The target is acyl carrier protein from Ignavibacteriota.

Target sequence: MSEQKYSDLIRNFIVDNFLFGDDSQLKNDTPLFEKGIIDSTGVLELVSFIEENYKITILDDELVQDNFSSISSIEKFLQNKLNNKNS

Starting nanobody, numbered sequentially along the chain: EVQLVESGGGLVQPGGSLRLSCAASGFTTRPLTYGWFRQAPGQEREFVALIRVSDGSTDYSDSAKGRFTISRDNAKNTVYLQMNSLKPEDTGVYFCAAEFLIAETVSASLFRYWGQGTQVTVSS

A model of the two together, with the target as the first chain:
């Protein structure tokens, strides 16, 4: 349930900002860089979205390409980040 | 506007040294990886060296290791390549490259920004 909500927000951001509303070819394991869907500038936009919506800070040493290579990778990174933030 | 401007290339004899500079400007978000690549006529761009801003770690190609040193002056937003013991096979156009993400591979396809290049010619 919670994992699906994170995926939905991330998926919607990618579709709206990089796919111009066309989600027909986007799966959770779609390789975002290899398919040309996102580049490093797009990652920075996604990072800003994540920081604002989840009230977290993504550290420079976390800006590794593998963390953002697919929706599944982003979800896994975000879940780990939010678990470490818990009280 | 984003710019990477290389300088310091030239003609040098085998065994000589050159220091290349790359001045970075116009970035709204600082890149986390800088690199040097080179290209001889008719060949693809070849990785030479990279430096990661986050921890200062570096990687070198086999041909550069032990002879070349990449370094960075954070205050001047400038990246350097000290090239010693130059050989004729080092001849080519040297490109500075920058990437917002931490590079995990040495592929040129992972670098988003490129300079125009500076010519290095090693010949007697």

Every structure and binding outcome here comes from a prediction, not a measurement.

Q: Step 1 makes E104T in the binder's CDR3. The starting design has no reliable placement on the target, so Glu104 has no assignable contacts. Is the binder predicted to bind better with this replacement?

A: Yes, better, and E104T is kept. Thr104 hydrogen-bonds to the target's Gln65 and Asp66 and rests against Asp66. A short, neutral hydroxyl side chain probably suits this acidic spot better than a long, negative one.

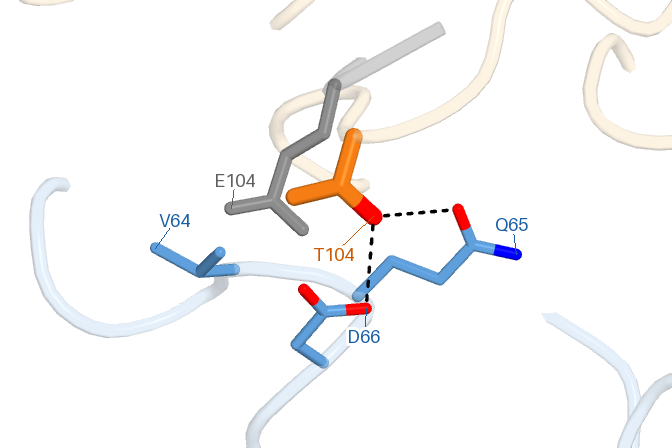
E104T near target Val64, Gln65 and Asp66, with the old side chain gray, the new one orange and the target's residues blue. In every panel, a dashed line is a polar contact in that particular model; the text follows the consensus of the predictions, so the two can differ.

Q: Step 2 makes L32A+I102M. Leu32 in CDR1 lies against target Asp60 and Leu63. Ile102 in CDR3 contacts target Asp61, Leu63 and Val64, and forms backbone-to-backbone hydrogen bonds with Leu63 and Gln65. Could the pair boost predicted affinity?

A: No, predicted binding falls far below the best design so far, and the model cannot place the binder reliably. Lost hydrophobic fit is plausible, but neither replacement can be singled out.

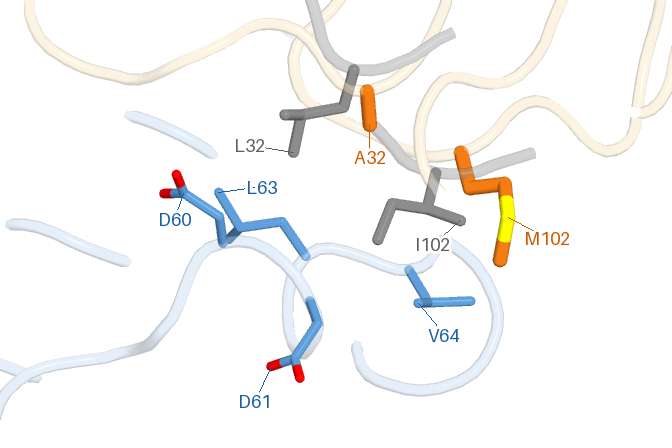
L32A+I102M near target Asp60, Asp61, Leu63 and Val64.

Q: Step 3 makes R112S. Arg112 in CDR3 forms a salt bridge with target Asp39 and a hydrogen bond to Thr41. Is the replacement predicted to be favourable or unfavourable?

A: Neither; it looks neutral and is not kept. Ser112 hydrogen-bonds to target Ser40. Binder Leu110 gains contact with target Phe33, while binder Leu101 loses its packing against Ser40. The salt bridge seems dispensable, or the new contacts offset its loss.

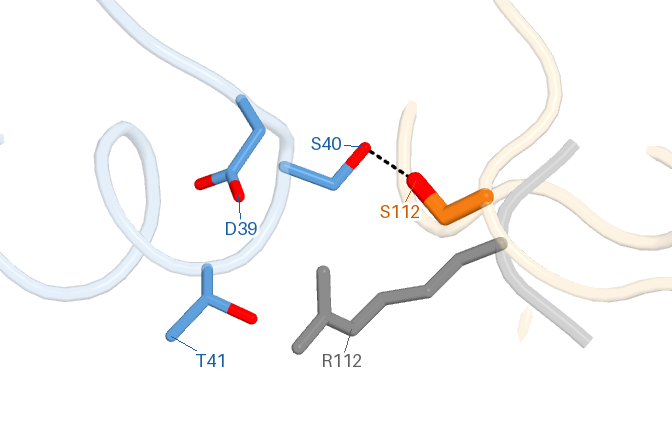
R112S near target Asp39, Ser40 and Thr41.

Q: Step 4 makes T104K+R112S. Thr104 bonds to target Gln65 and Asp66, and Arg112 to target Asp39 and Thr41. Is the binder expected to bind better with both replaced?

A: No, worse, and no dependable complex emerges. R112S alone is neutral, which points to Lys104. With both glutamate and lysine faring worse than threonine, size and hydrogen-bond geometry probably matter more here than charge.

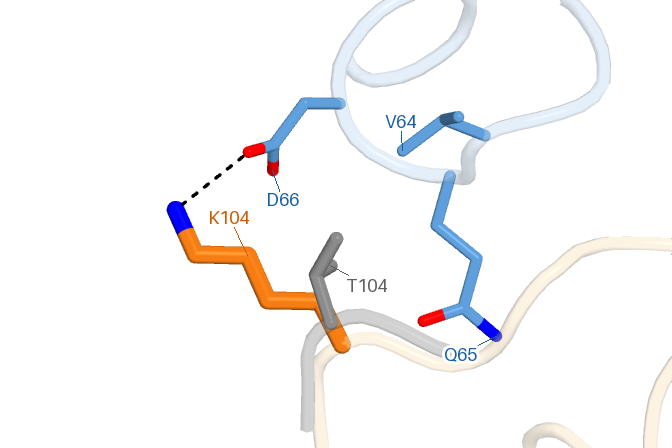
T104K near target Val64, Gln65 and Asp66.

Q: Step 5 makes F100L. Phe100 in CDR3 sits against target Ser40 and Leu44, both helical residues. Could leucine boost predicted affinity?

A: Yes, predicted binding improves, and F100L joins E104T. Leu100 touches the same residues, and binder Leu110 gains contact with target Phe33. That contact also appears in step 3 without benefit, so the contacts do not clearly explain the gain. Leucine may simply fit more comfortably than phenylalanine.

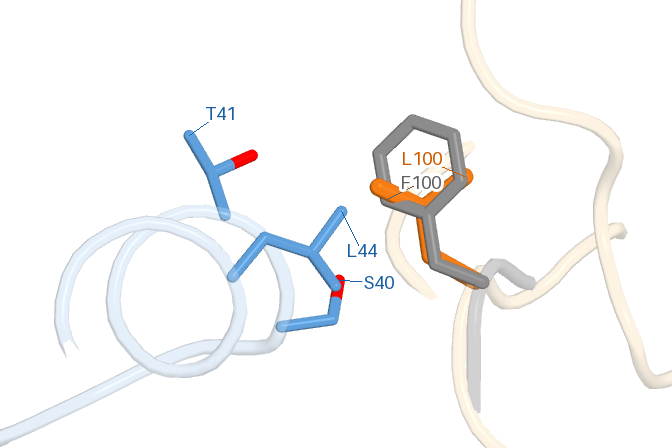
F100L near target Ser40, Thr41 and Leu44.

Q: Step 6 makes I102A+L110E. Ile102 covers target Asp61, Leu63 and Val64 and pairs with the backbone of Leu63 and Gln65. Leu110 in CDR3 rests on target Phe33 and Gln65. State whether the prediction is favourable or unfavourable.

A: Unfavourable, so both are dropped. Ala102 keeps only the backbone bond to Leu63, and Glu110 merely grazes Gln65. Binder Thr104 loses its hold on Gln65 and Asp66 and meets Val64 instead. Removing hydrophobic side chains probably loosens the loop, though each replacement's share is unknown.

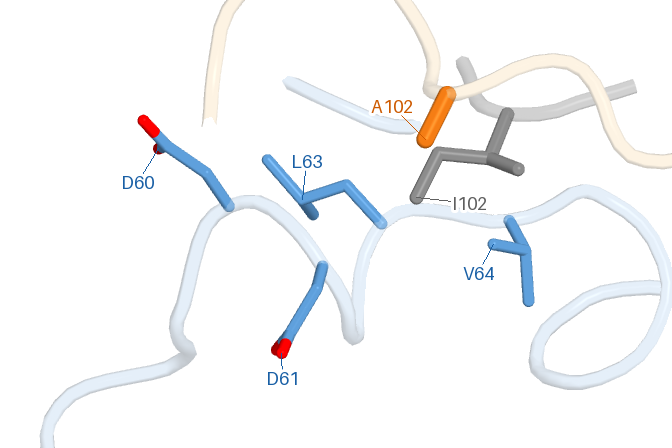
I102A near target Asp60, Asp61, Leu63 and Val64.

Q: Step 7 makes R112E, reversing the charge of the residue that bonds to target Asp39 and Thr41. Does the modelled binder bind better?

A: No, about the same, so Arg112 stays. Glu112 lies against the like-charged Asp39, but hydrogen-bonds to the side chains and backbone of target Ser40 and Thr41. Those bonds may balance the repulsion.

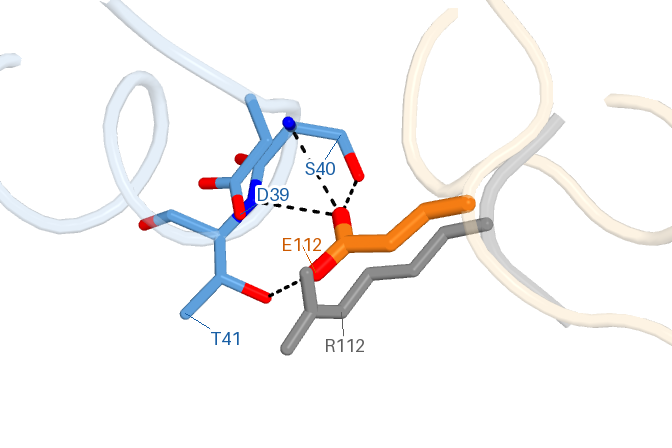
R112E near target Asp39, Ser40 and Thr41.

Q: Step 8 makes T29S. Thr29 in CDR1 leans on target Leu44. Could serine strengthen predicted binding?

A: No, it is expected to stay level, and Thr29 remains. Lacking threonine's methyl group, Ser29 hardly reaches Leu44, which suggests that this contact contributes little.

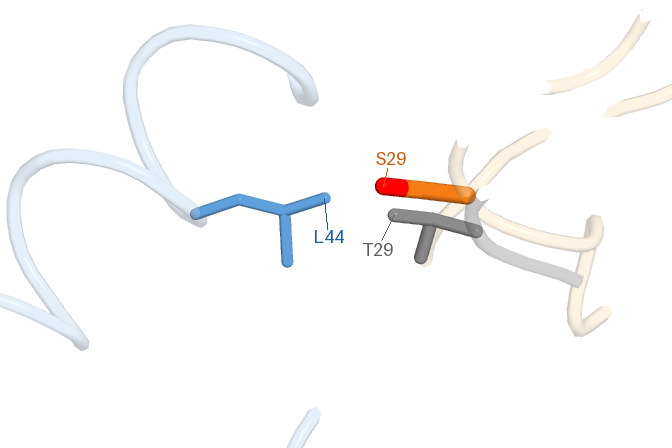
T29S near target Leu44.

Q: Step 9 makes L110W, where Leu110 contacts target Phe33 and Gln65. Is this favourable or unfavourable for computed binding?

A: Neither; it looks neutral and is set aside. Trp110 keeps the same partners. Binder Ser54 gains contact with target Asp61 and binder Leu100 with target Thr41, while binder Leu101 loses target Leu63. There seems to be room for a large ring but no reward for it.

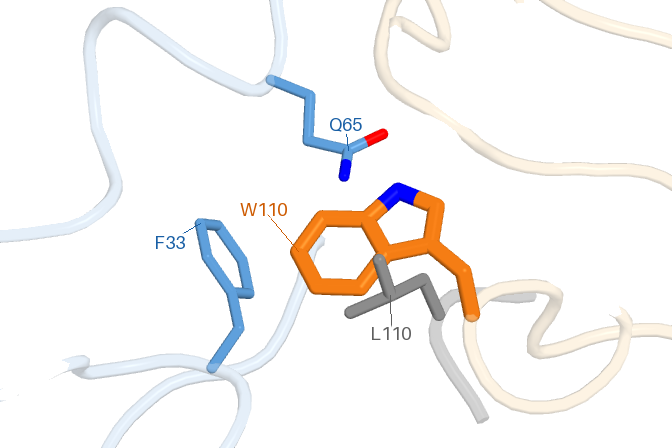
L110W near target Phe33 and Gln65.

Q: Step 10 makes L100F+R112E. Leu100 rests on target Ser40 and Leu44, and Arg112 bonds to target Asp39 and Thr41. Is the binder predicted to bind better?

A: No, worse. Phe100 touches the same residues as leucine, while Glu112 bonds to Thr41 and sits near the negative Asp39. Since R112E alone is neutral, phenylalanine is the likelier cause, in agreement with step 5.

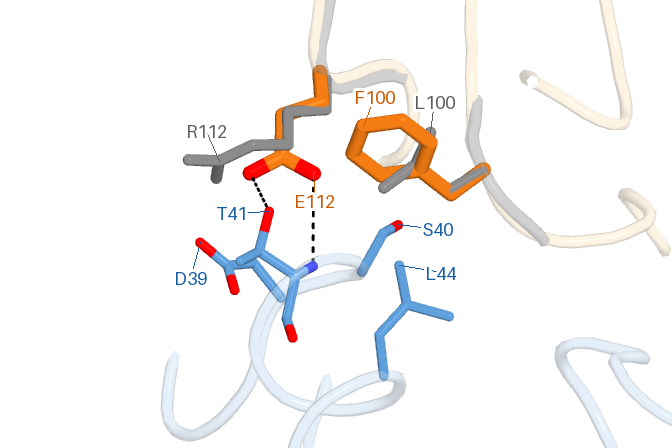
L100F+R112E near target Asp39, Ser40, Thr41 and Leu44.

Q: Step 11 makes L100N, again changing the leucine that lies on target Ser40 and Leu44. Could this raise predicted affinity?

A: No, predicted binding weakens, and Leu100 stays. Asn100 hydrogen-bonds to Ser40 and still contacts Leu44. Asparagine is close to leucine in size but polar, so the new bond probably fails to repay the loss of hydrophobic surface.

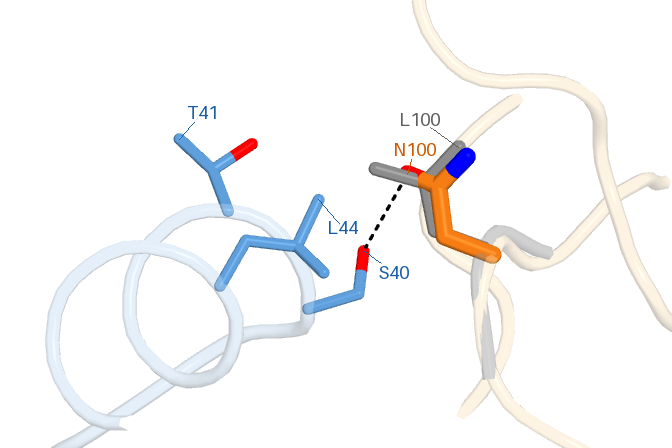
L100N near target Ser40, Thr41 and Leu44.

Q: Step 12 makes E99S+I102M. Glu99 in CDR3 hydrogen-bonds to target Ser40. Ile102 contacts target Asp61, Leu63 and Val64, with backbone bonds to Leu63 and Gln65. State whether the predicted effect is favourable or unfavourable.

A: Strongly unfavourable, with no trustworthy placement of the binder. This step and step 2 share I102M and a large loss, hinting that flexible methionine cannot stand in for branched isoleucine. Neither step isolates it, however.

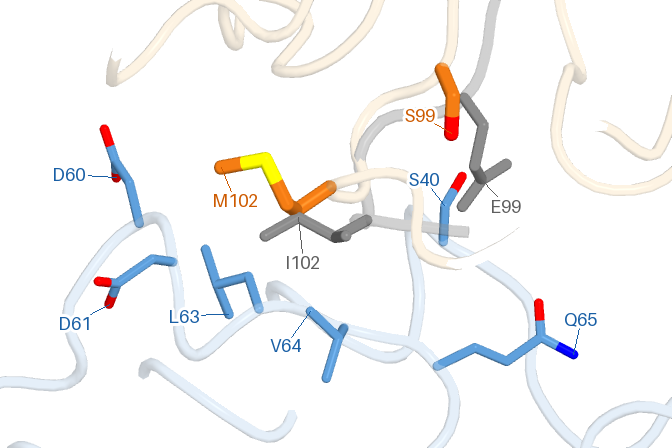
E99S+I102M near target Ser40, Asp61, Leu63, Val64 and Gln65.

Q: Step 13 makes E99D+R112K. Glu99 bonds to target Ser40, and Arg112 to target Asp39 and Thr41. Is the binder expected to bind better with these charge-preserving replacements?

A: Yes, better, and both enter the best design so far. Asp99 hydrogen-bonds to target Gln65 as well as Ser40. Lys112 keeps the salt bridge and the Thr41 bond, and also presses against Asp39. The shorter side chains may position their polar groups better, but the credit belongs to the pair.

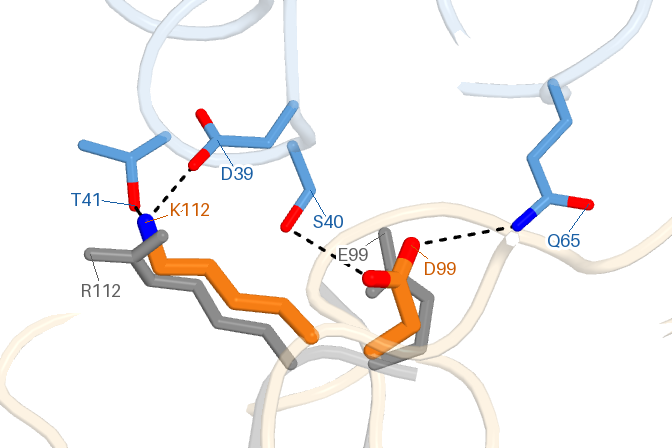
E99D+R112K near target Asp39, Ser40, Thr41 and Gln65.

Q: Step 14 makes A103L+L110N. Ala103 in CDR3 only brushes target Gln65. Leu110 contacts target Phe33 and Gln65, with a backbone hydrogen bond to the latter. Could the pair boost predicted affinity?

A: Yes, predicted binding improves, and both are kept. Leu103 settles against Gln65, while Asn110 scarcely reaches it. In CDR1, Arg30 gains a salt bridge with target Asp60, and Leu32 gains contact with it. Binder Asp99 and Thr104 lose their bonds to Gln65, and Thr104 its packing against Asp66. The binder may shift to a better overall fit; which replacement drives this is unresolved.

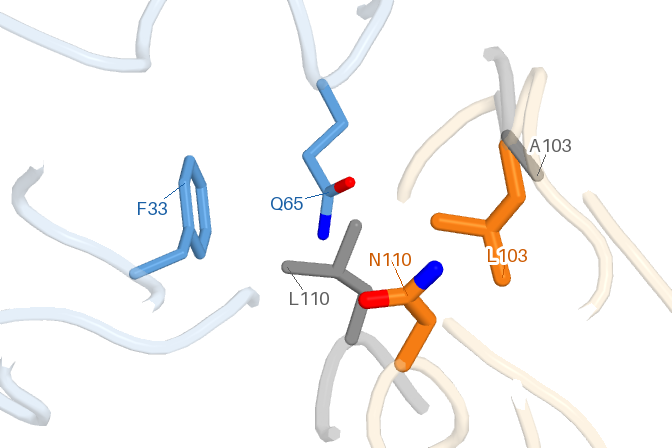
A103L+L110N near target Phe33 and Gln65.

Q: Step 15 makes S54N+L100Y. Ser54 in CDR2 touches target Asp61, and Leu100 touches target Ser40 and Leu44. Is the prediction favourable or unfavourable?

A: Neither; it looks neutral, and the pair is not kept. Asn54 hydrogen-bonds to Asp61, and Tyr100 keeps leucine's partners. Either tyrosine is tolerated in this design, or the new bond masks its cost.

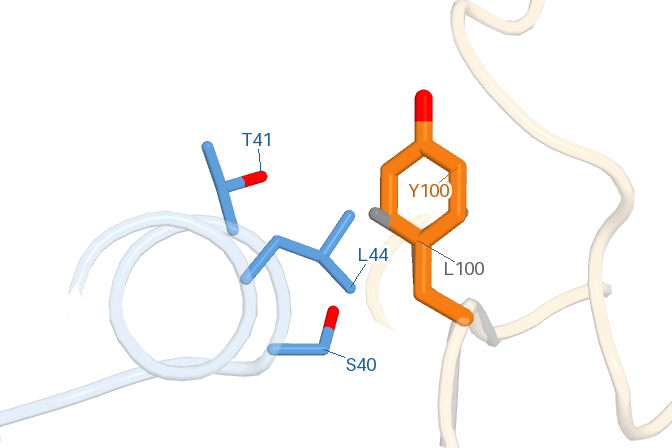
L100Y near target Ser40, Thr41 and Leu44.

Q: Step 16 makes S54G+Y113V. Ser54 rests on target Asp61, and Tyr113 in CDR3 just grazes target Thr41. Does the modelled binder bind better?

A: No, worse. Neither Gly54 nor Val113 holds a lasting contact with the target. Losing the Asp61 contact or weakening the loops' internal support could be responsible, and the two replacements cannot be separated.

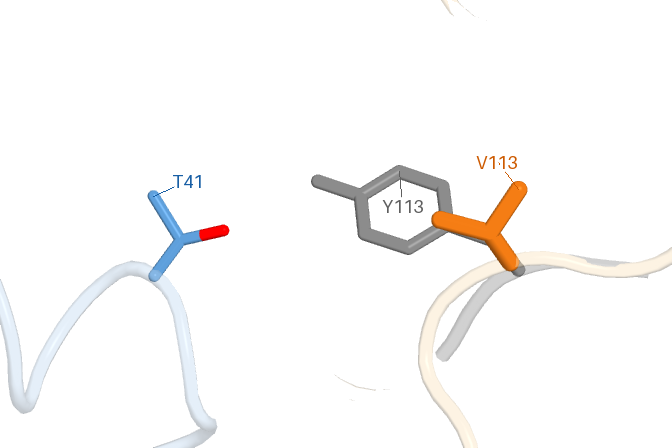
Y113V near target Thr41.

The best design overall comes from step 14 and carries E99D+F100L+A103L+E104T+L110N+R112K. It is predicted to bind far better than the start, with a confidently modelled interface.

Final sequence: EVQLVESGGGLVQPGGSLRLSCAASGFTTRPLTYGWFRQAPGQEREFVALIRVSDGSTDYSDSAKGRFTISRDNAKNTVYLQMNSLKPEDTGVYFCAADLLILTTVSASNFKYWGQGTQVTVSS

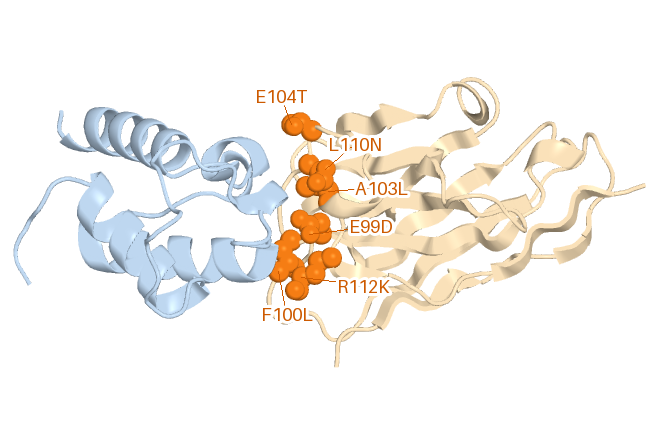
The final complex, with the target pale blue, the binder pale orange and the side chains that differ from the start as orange spheres.

For this target, the predictions favour an interface carried by CDR3 positions 99 to 104, hydrophobic in the middle and polar at the ends. Leu100 lies on target Ser40 and Leu44, and Leu101 reaches target Phe33, Ser40, Val43, Leu63 and Gln65. Ile102 covers target Asp61, Leu63 and Val64 while pairing with the target's backbone, and Leu103 rests on target Gln65. At the ends, the short side chains of Asp99 and Thr104 hydrogen-bond to target Ser40 and Asp66, respectively.

Around this core, binder Arg30 and Lys112 pair with target Asp60 and Asp39, and binder Leu32 and Ser54 add packing. The predictions tolerate serine at binder position 29, varied side chains at 110 and even a reversed charge at 112. They disfavour long, charged residues at 104 and phenylalanine or asparagine at 100. On the evidence of paired replacements only, they also favour leaving Ile102 intact and not trimming Ser54 and Tyr113 together.